User: This site on the YodL-like protein mixes exposed aromatic rings with charged side chains and open loop backbone. How can a nanobody cover the greasy parts while satisfying the polar groups between them?

Target: MLKELTRIKRREYDVTIFQTPEFRGKKGFQQVYRLNVEALTHEECLESVFRKFNVHDRIPGDFDGRFISTGDILYIDEGRRGQFYYQLKPGGWEEVNRIHIR

Starting nanobody: EVQLVESGGGLVQPGGSLTLSCAASGFTIDNHLWAWYRQAPGKKRELVAGITADVLTFYADSVKGRFTISRDNAKNSVYLQMNSLRAEDTAVYYCAAFDDSQTRRKPTKYWGQGTLVTVSS

Predicted complex (target, then binder):
Amino acid sequence: MLKELTRIKRREYDVTIFQTPEFRGKKGFQQVYRLNVEALTHEECLESVFRKFNVHDRIPGDFDGRFISTGDILYIDEGRRGQFYYQLKPGGWEEVNRIHIR
Amino acid sequence: EVQLVESGGGLVQPGGSLTLSCAASGFTIDNHLWAWYRQAPGKKRELVAGITADVLTFYADSVKGRFTISRDNAKNSVYLQMNSLRAEDTAVYYCAAFDDSQTRRKPTKYWGQGTLVTVSS
Repeated sequence: MLKELTRIKRREYDVTIFQTPEFRGKKGFQQVYRLNVEALTHEECLESVFRKFNVHDRIPGDFDGRFISTGDILYIDEGRRGQFYYQLKPGGWEEVNRIHIR
Repeated sequence: EVQLVESGGGLVQPGGSLTLSCAASGFTIDNHLWAWYRQAPGKKRELVAGITADVLTFYADSVKGRFTISRDNAKNSVYLQMNSLRAEDTAVYYCAAFDDSQTRRKPTKYWGQGTLVTVSS
């Protein structure tokens, strides 16, 4: 049915958080956490992670990274649908090339 | 010793405005996540607004567009401007600071004593 094809469904996104070793560092990104996030869109997903990791009582107990701030990178792995890297800028999340995490 | 001292709470009519202040001593606010939380009687403490070390702000949905968090590094202070106040905003408001500048597993947490805001006709 055409309606079924155009419905937006909440999906479980496979998200990896990358941070540099030093606050406001520019290189040496390391994976600091990986989680699944239920959301309708990448935009909702990214905002959900930003809020979760900046509200003290919602941060997972096994998280060993910093509060999410500008320069940090979120990786969304959609398998065959693609791999997407987003860097937090003052104006919001901006899609970036994988080379930024090297 | 680290201290956070809130001020600016009080009684205000619906539709009114208040500015809460949180003055910090014993450390500088440059590298901290700051937040305002509130707790109404019989309810769990909830996030109101936050501001990251690099000045990104975020808000609870219930206050978005009405409240503004800001900070003044020179005065070592954080503020919450509350406009268009409603009865459901009645709560004790707490200032909090979270220091993770040392890349620690768990940030050091600092809480103020709270300031009461009452919104009533």

Reply: Comparing substitutions helps separate those demands. All structures and outcomes here are predictions, with no measured affinities behind them. Each variant is compared with the template, the best design so far, and numbering runs sequentially along each chain, not by an antibody scheme.

User: What does P107L do in CDR3?

Reply: Predicted affinity increases, and this variant becomes the template. Leucine lies against target F67, as proline does. Elsewhere, binder D100 and S101 reach target F23, while some contacts disappear, including D100's hydrogen bond to the F67 backbone. Removing proline's constraint may let the loop settle differently.

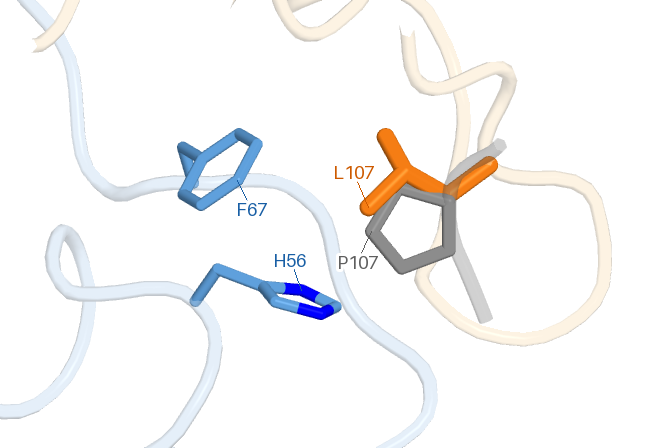
P107L near target H56 and F67, with the old side chain gray, the new one orange and target residues blue. Throughout, dashed lines are the polar contacts of just the one model drawn; the discussion ignores those that don't recur across predictions.

User: And R104P, in the same loop?

Reply: It comes out behind in the prediction. Arginine hydrogen-bonds to target H56, touches I59, F63 and D64, and pairs backbone to backbone with G65. Proline keeps only the F63 contact. It has no amide hydrogen to donate, which probably explains the lost pairing.

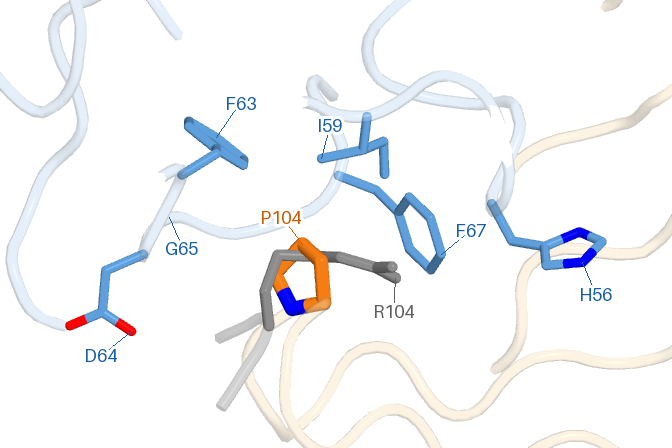
R104P beside target H56, I59, F63 and G65.

User: What about D54Q/F58S in CDR2?

Reply: The modelled interaction gets much weaker, with no reliable placement of the nanobody. In the template, D54 forms a salt bridge with target R24 and hydrogen-bonds to T70, while binder F58 covers target F50, N54 and V55. A charge and a ring go together, so this variant cannot apportion the blame.

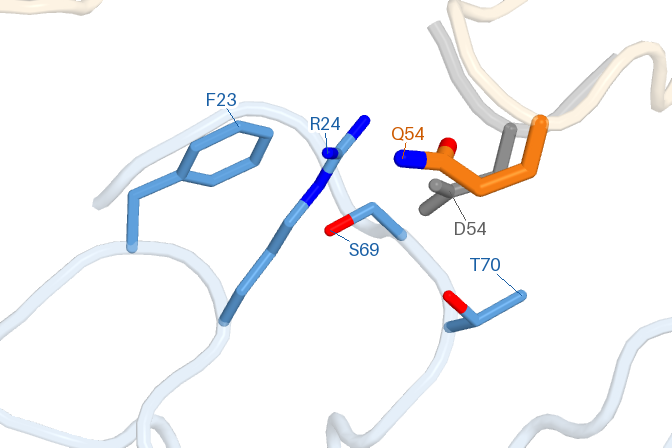
D54Q overlaid on the template's pose, near target R24, S69 and T70.

User: How does N31F in CDR1 fare?

Reply: It underperforms badly in silico. Asparagine rests against target F23, but phenylalanine yields no trustworthy complex. A neighboring ring does not guarantee stacking, and the larger side chain may simply lack room.

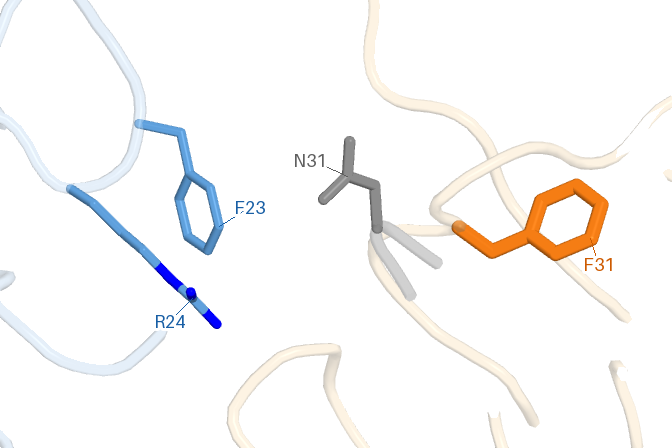
N31F with target F23 and R24.

User: What happens with F58G?

Reply: Predicted affinity decreases sharply, and the binding geometry becomes uncertain. Glycine removes the whole side chain that spans target F50, N54 and V55, and it may also loosen the backbone. This time the loss traces to position 58 alone.

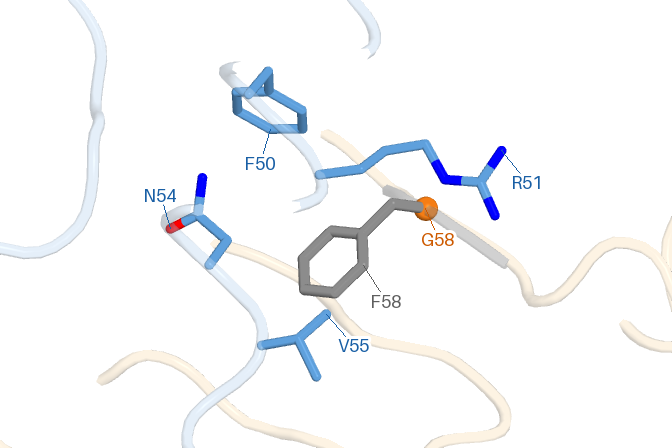
F58G overlaid on the template's pose, facing target F50, N54 and V55.

User: And R104Y?

Reply: It is predicted to be harmless, without a gain, so arginine stays. Tyrosine preserves the hydrogen bonds to target H56, the contacts with I59 and F63, and the backbone pairing with G65, although binder R105 loses its polar links to target D64. A positive charge at 104 appears dispensable.

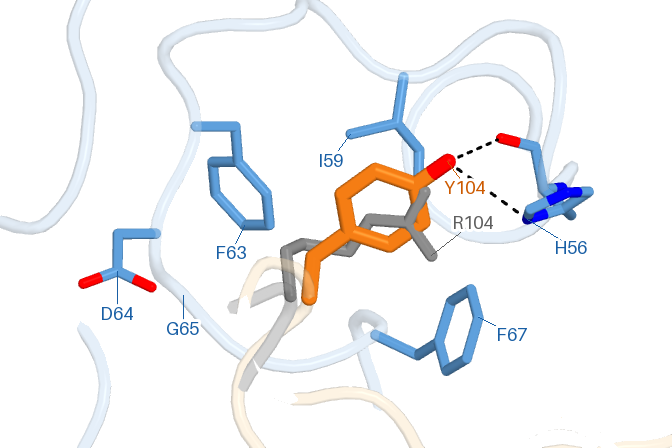
R104Y among target H56, I59, F63 and G65.

User: What does R104L do?

Reply: Predicted affinity holds about level, and the template is unchanged. Leucine gives up hydrogen bonding to target H56 but touches I59, F63, R66 and F67, still pairing with G65. The new nonpolar contact may offset the polar loss.

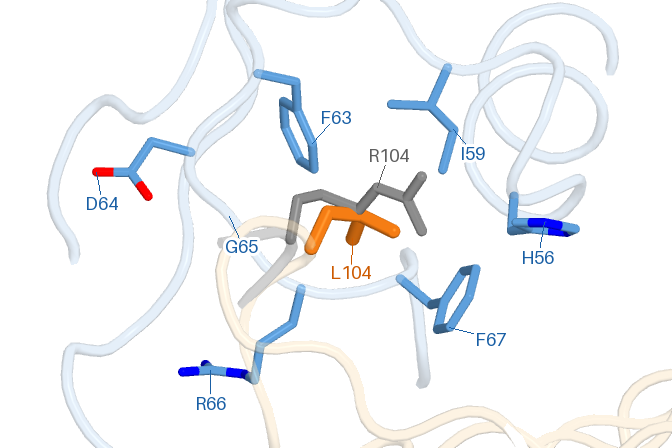
R104L near target I59, F63, R66 and F67.

User: How about F98Y/S101Y in CDR3?

Reply: The pair comes out far behind in the prediction and cannot be placed with confidence. In the template, F98 meets target H56 and F67, and binder S101 meets target F23. A buried hydroxyl at 98 or excess bulk at 101 could be responsible, but neither is isolated here.

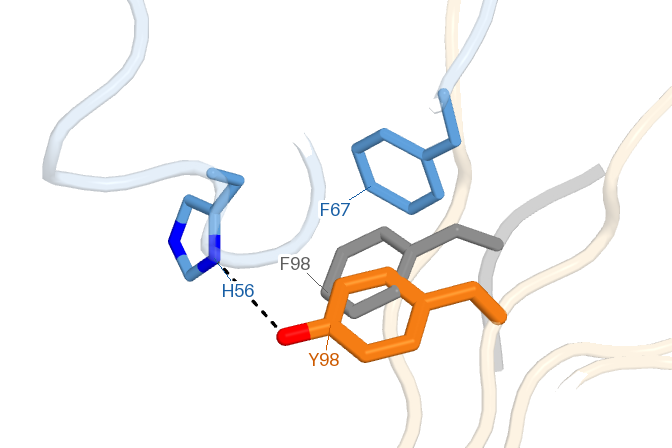
F98Y beside target H56 and F67.

User: And S101D by itself?

Reply: It is predicted to be very harmful, leaving no dependable structure of the complex. Serine sits against target F23, and a carboxylate there would plausibly lose water without gaining a polar partner in that ring.

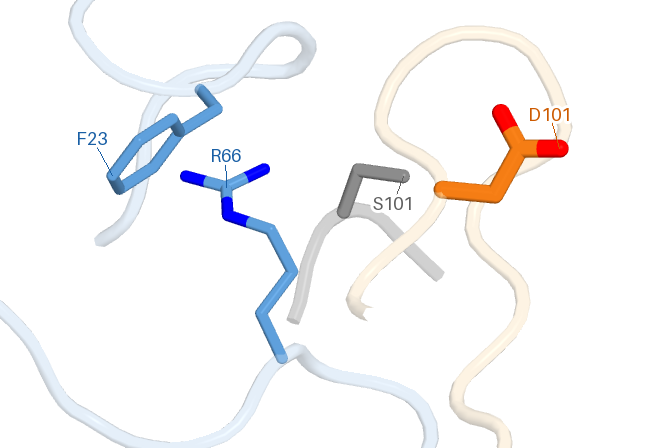
S101D with target F23 and R66.

User: What follows from L56S in CDR2?

Reply: The modelled interaction gets far weaker, and no clear docking emerges. Leucine fills a nonpolar patch formed by target F50, L88 and P90. Serine is probably too short and polar to cover it.

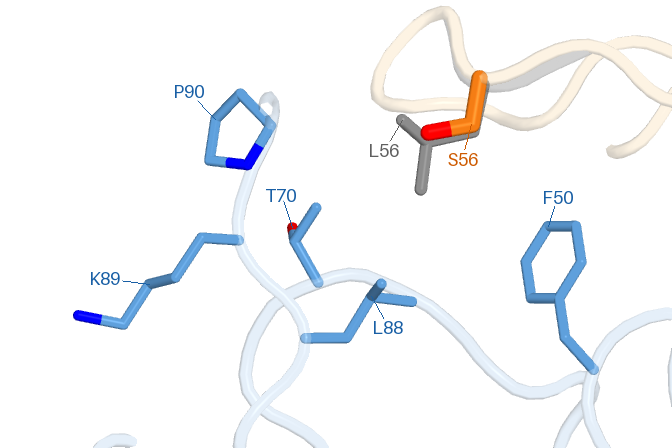
L56S overlaid on the template's pose, near target F50, L88 and P90.

User: What about F98L?

Reply: Predicted affinity decreases steeply, with no reliable bound arrangement. Leucine is still hydrophobic, so the original contact with target H56 and F67 seems to depend on phenylalanine's reach or flat face as well.

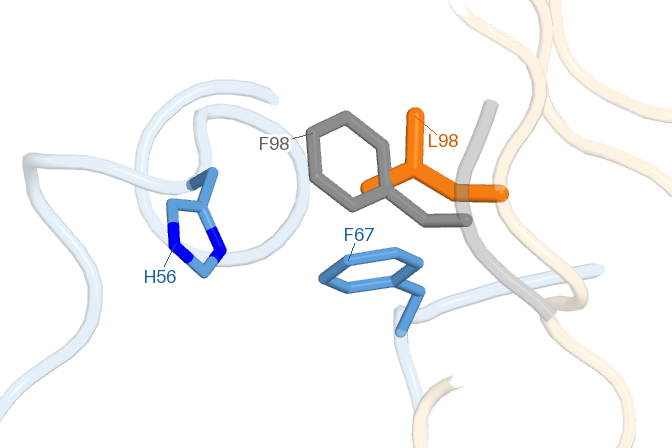
F98L next to target H56 and F67.

User: And L33F in CDR1?

Reply: This variant underperforms by a wide margin in silico, and its orientation is unresolved. Leucine fits against target N54 and F67, where a larger, rigid ring may crowd the interface.

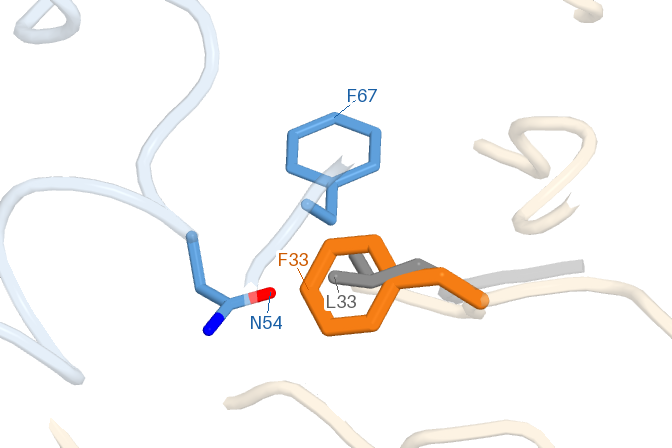
L33F with target N54 and F67.

User: How does R104M compare?

Reply: It comes out ahead in the prediction and becomes the template. Methionine contacts target I59, F63, R66 and F67 and keeps the G65 pairing, while binder K109 takes over hydrogen bonding to target H56. Its flexible chain may fit well, but leucine touches the same residues without a gain, so the contacts do not fully explain this.

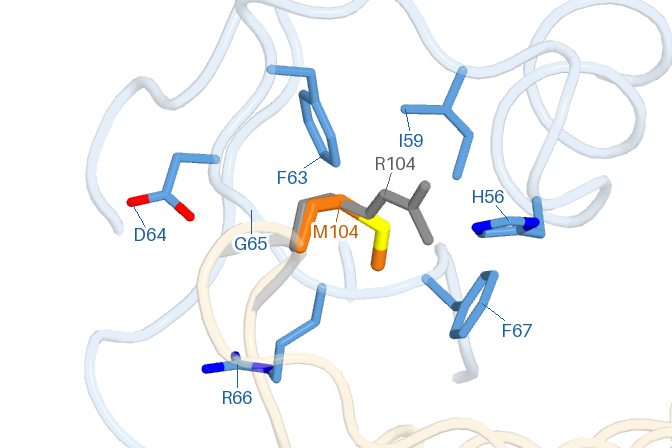
R104M among target I59, F63, G65, R66 and F67.

User: What does T52F do in CDR2?

Reply: It is predicted to be strongly harmful, giving no credible complex. Threonine only grazes target F50 and N54, but light contact need not mean spare room, and phenylalanine probably does not fit.

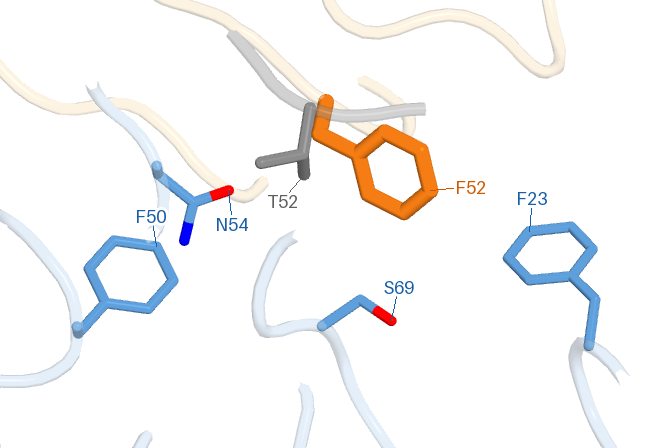
T52F overlaid on the template's pose, near target F23, F50, N54 and S69.

User: And Y59Q, further along CDR2?

Reply: The modelled interaction is about as strong as before, and tyrosine stays. Its backbone hydrogen bond to target R51 gives way to a glancing contact, suggesting that neither this bond nor the ring contributes much.

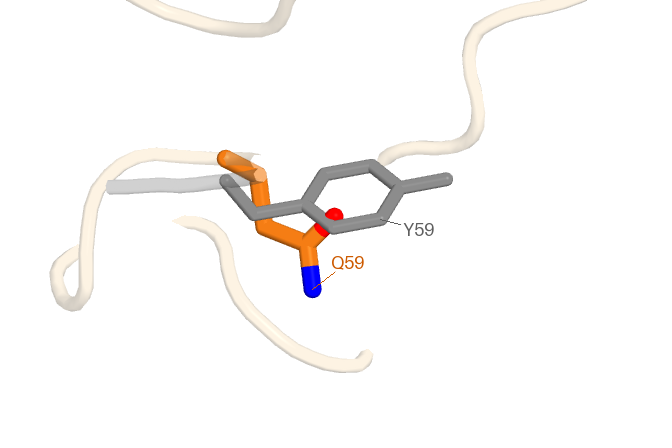
Y59Q, with no target residue close enough to be drawn.

User: What happens with F98H?

Reply: Predicted affinity decreases. Histidine keeps the contact with target F67 but loses H56, and a salt bridge gained between binder D54 and target R24 does not compensate. A smaller, more polar ring seems only a partial substitute for phenylalanine.

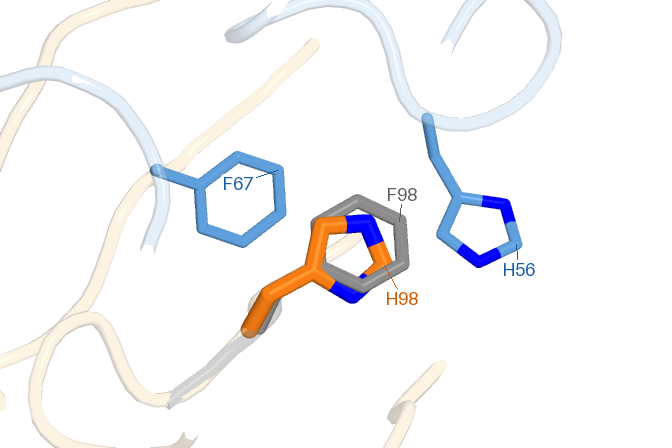
F98H beside target H56 and F67.

User: How about M104S?

Reply: It comes out roughly even in the prediction, so methionine remains. Serine loses the side-chain packing but hydrogen-bonds to the backbone of target F63 and retains the G65 pairing. Every tolerated residue at 104 shares that pairing, which suggests it matters more than any particular side chain.

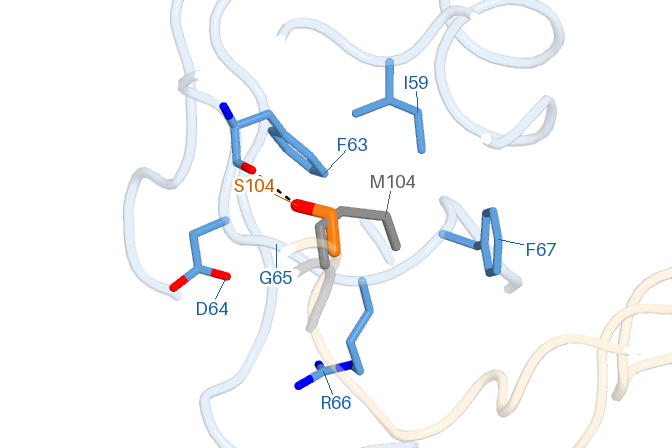
M104S near target I59, F63, G65 and F67.

User: And D100A/R105Y in CDR3?

Reply: The pair greatly outperforms the template in silico and is carried forward. Position 100 shifts its contact from target F67 to F23. Tyrosine at 105 keeps arginine's packing and backbone hydrogen bond with target D64, and adds a hydrogen bond to the G61 backbone. Removing a charge beside aromatic rings may help, as may the added bond, but neither substitution can be credited alone.

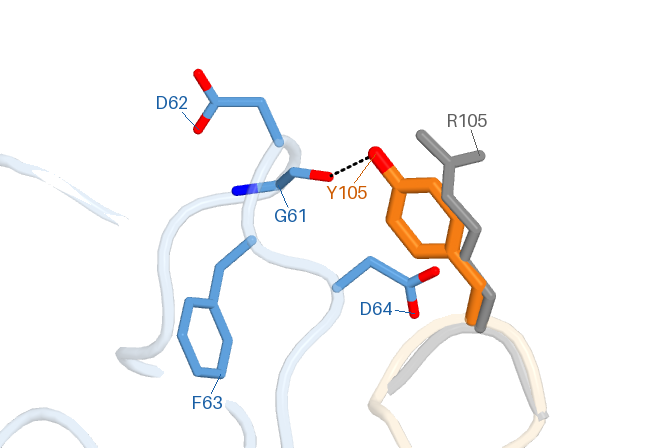
R105Y alongside target G61, D62, F63 and D64.

User: Which design is best overall?

Reply: The one carrying D100A/R104M/R105Y/P107L, which comes out far ahead of the start in the prediction and has a confidently modelled interface.

Its sequence: EVQLVESGGGLVQPGGSLTLSCAASGFTIDNHLWAWYRQAPGKKRELVAGITADVLTFYADSVKGRFTISRDNAKNSVYLQMNSLRAEDTAVYYCAAFDASQTMYKLTKYWGQGTLVTVSS

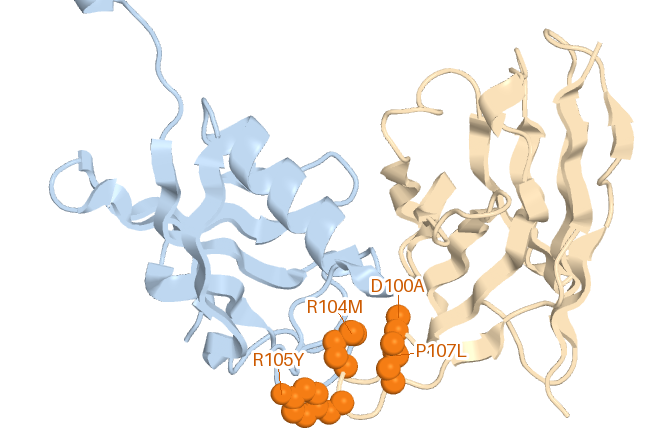
The final complex, with the target pale blue, the binder pale orange and side chains that differ from the start as orange spheres.

User: What does this target want from a binder?

Reply: The predictions favor closely fitted nonpolar side chains over the target's phenylalanines. Binder L56 and F58 cover the area around target F50, while binder L33, F98 and L107 gather around target F67. Size appears to matter both ways: leucine beats phenylalanine at 33, and phenylalanine beats leucine and histidine at 98.

Around that core, the favored design satisfies polar groups. Binder D54 meets target R24 and T70, though its contribution is not isolated. Position 104 should keep its backbone able to pair with target G65, with methionine preferred and serine comparable. Alanine at 100 and tyrosine at 105 are favored as a pair.

The predictions argue against proline at 104, aspartate at 101, bulky rings at 31, 33 or 52, and stripping the hydrophobic side chains from 56 or 58.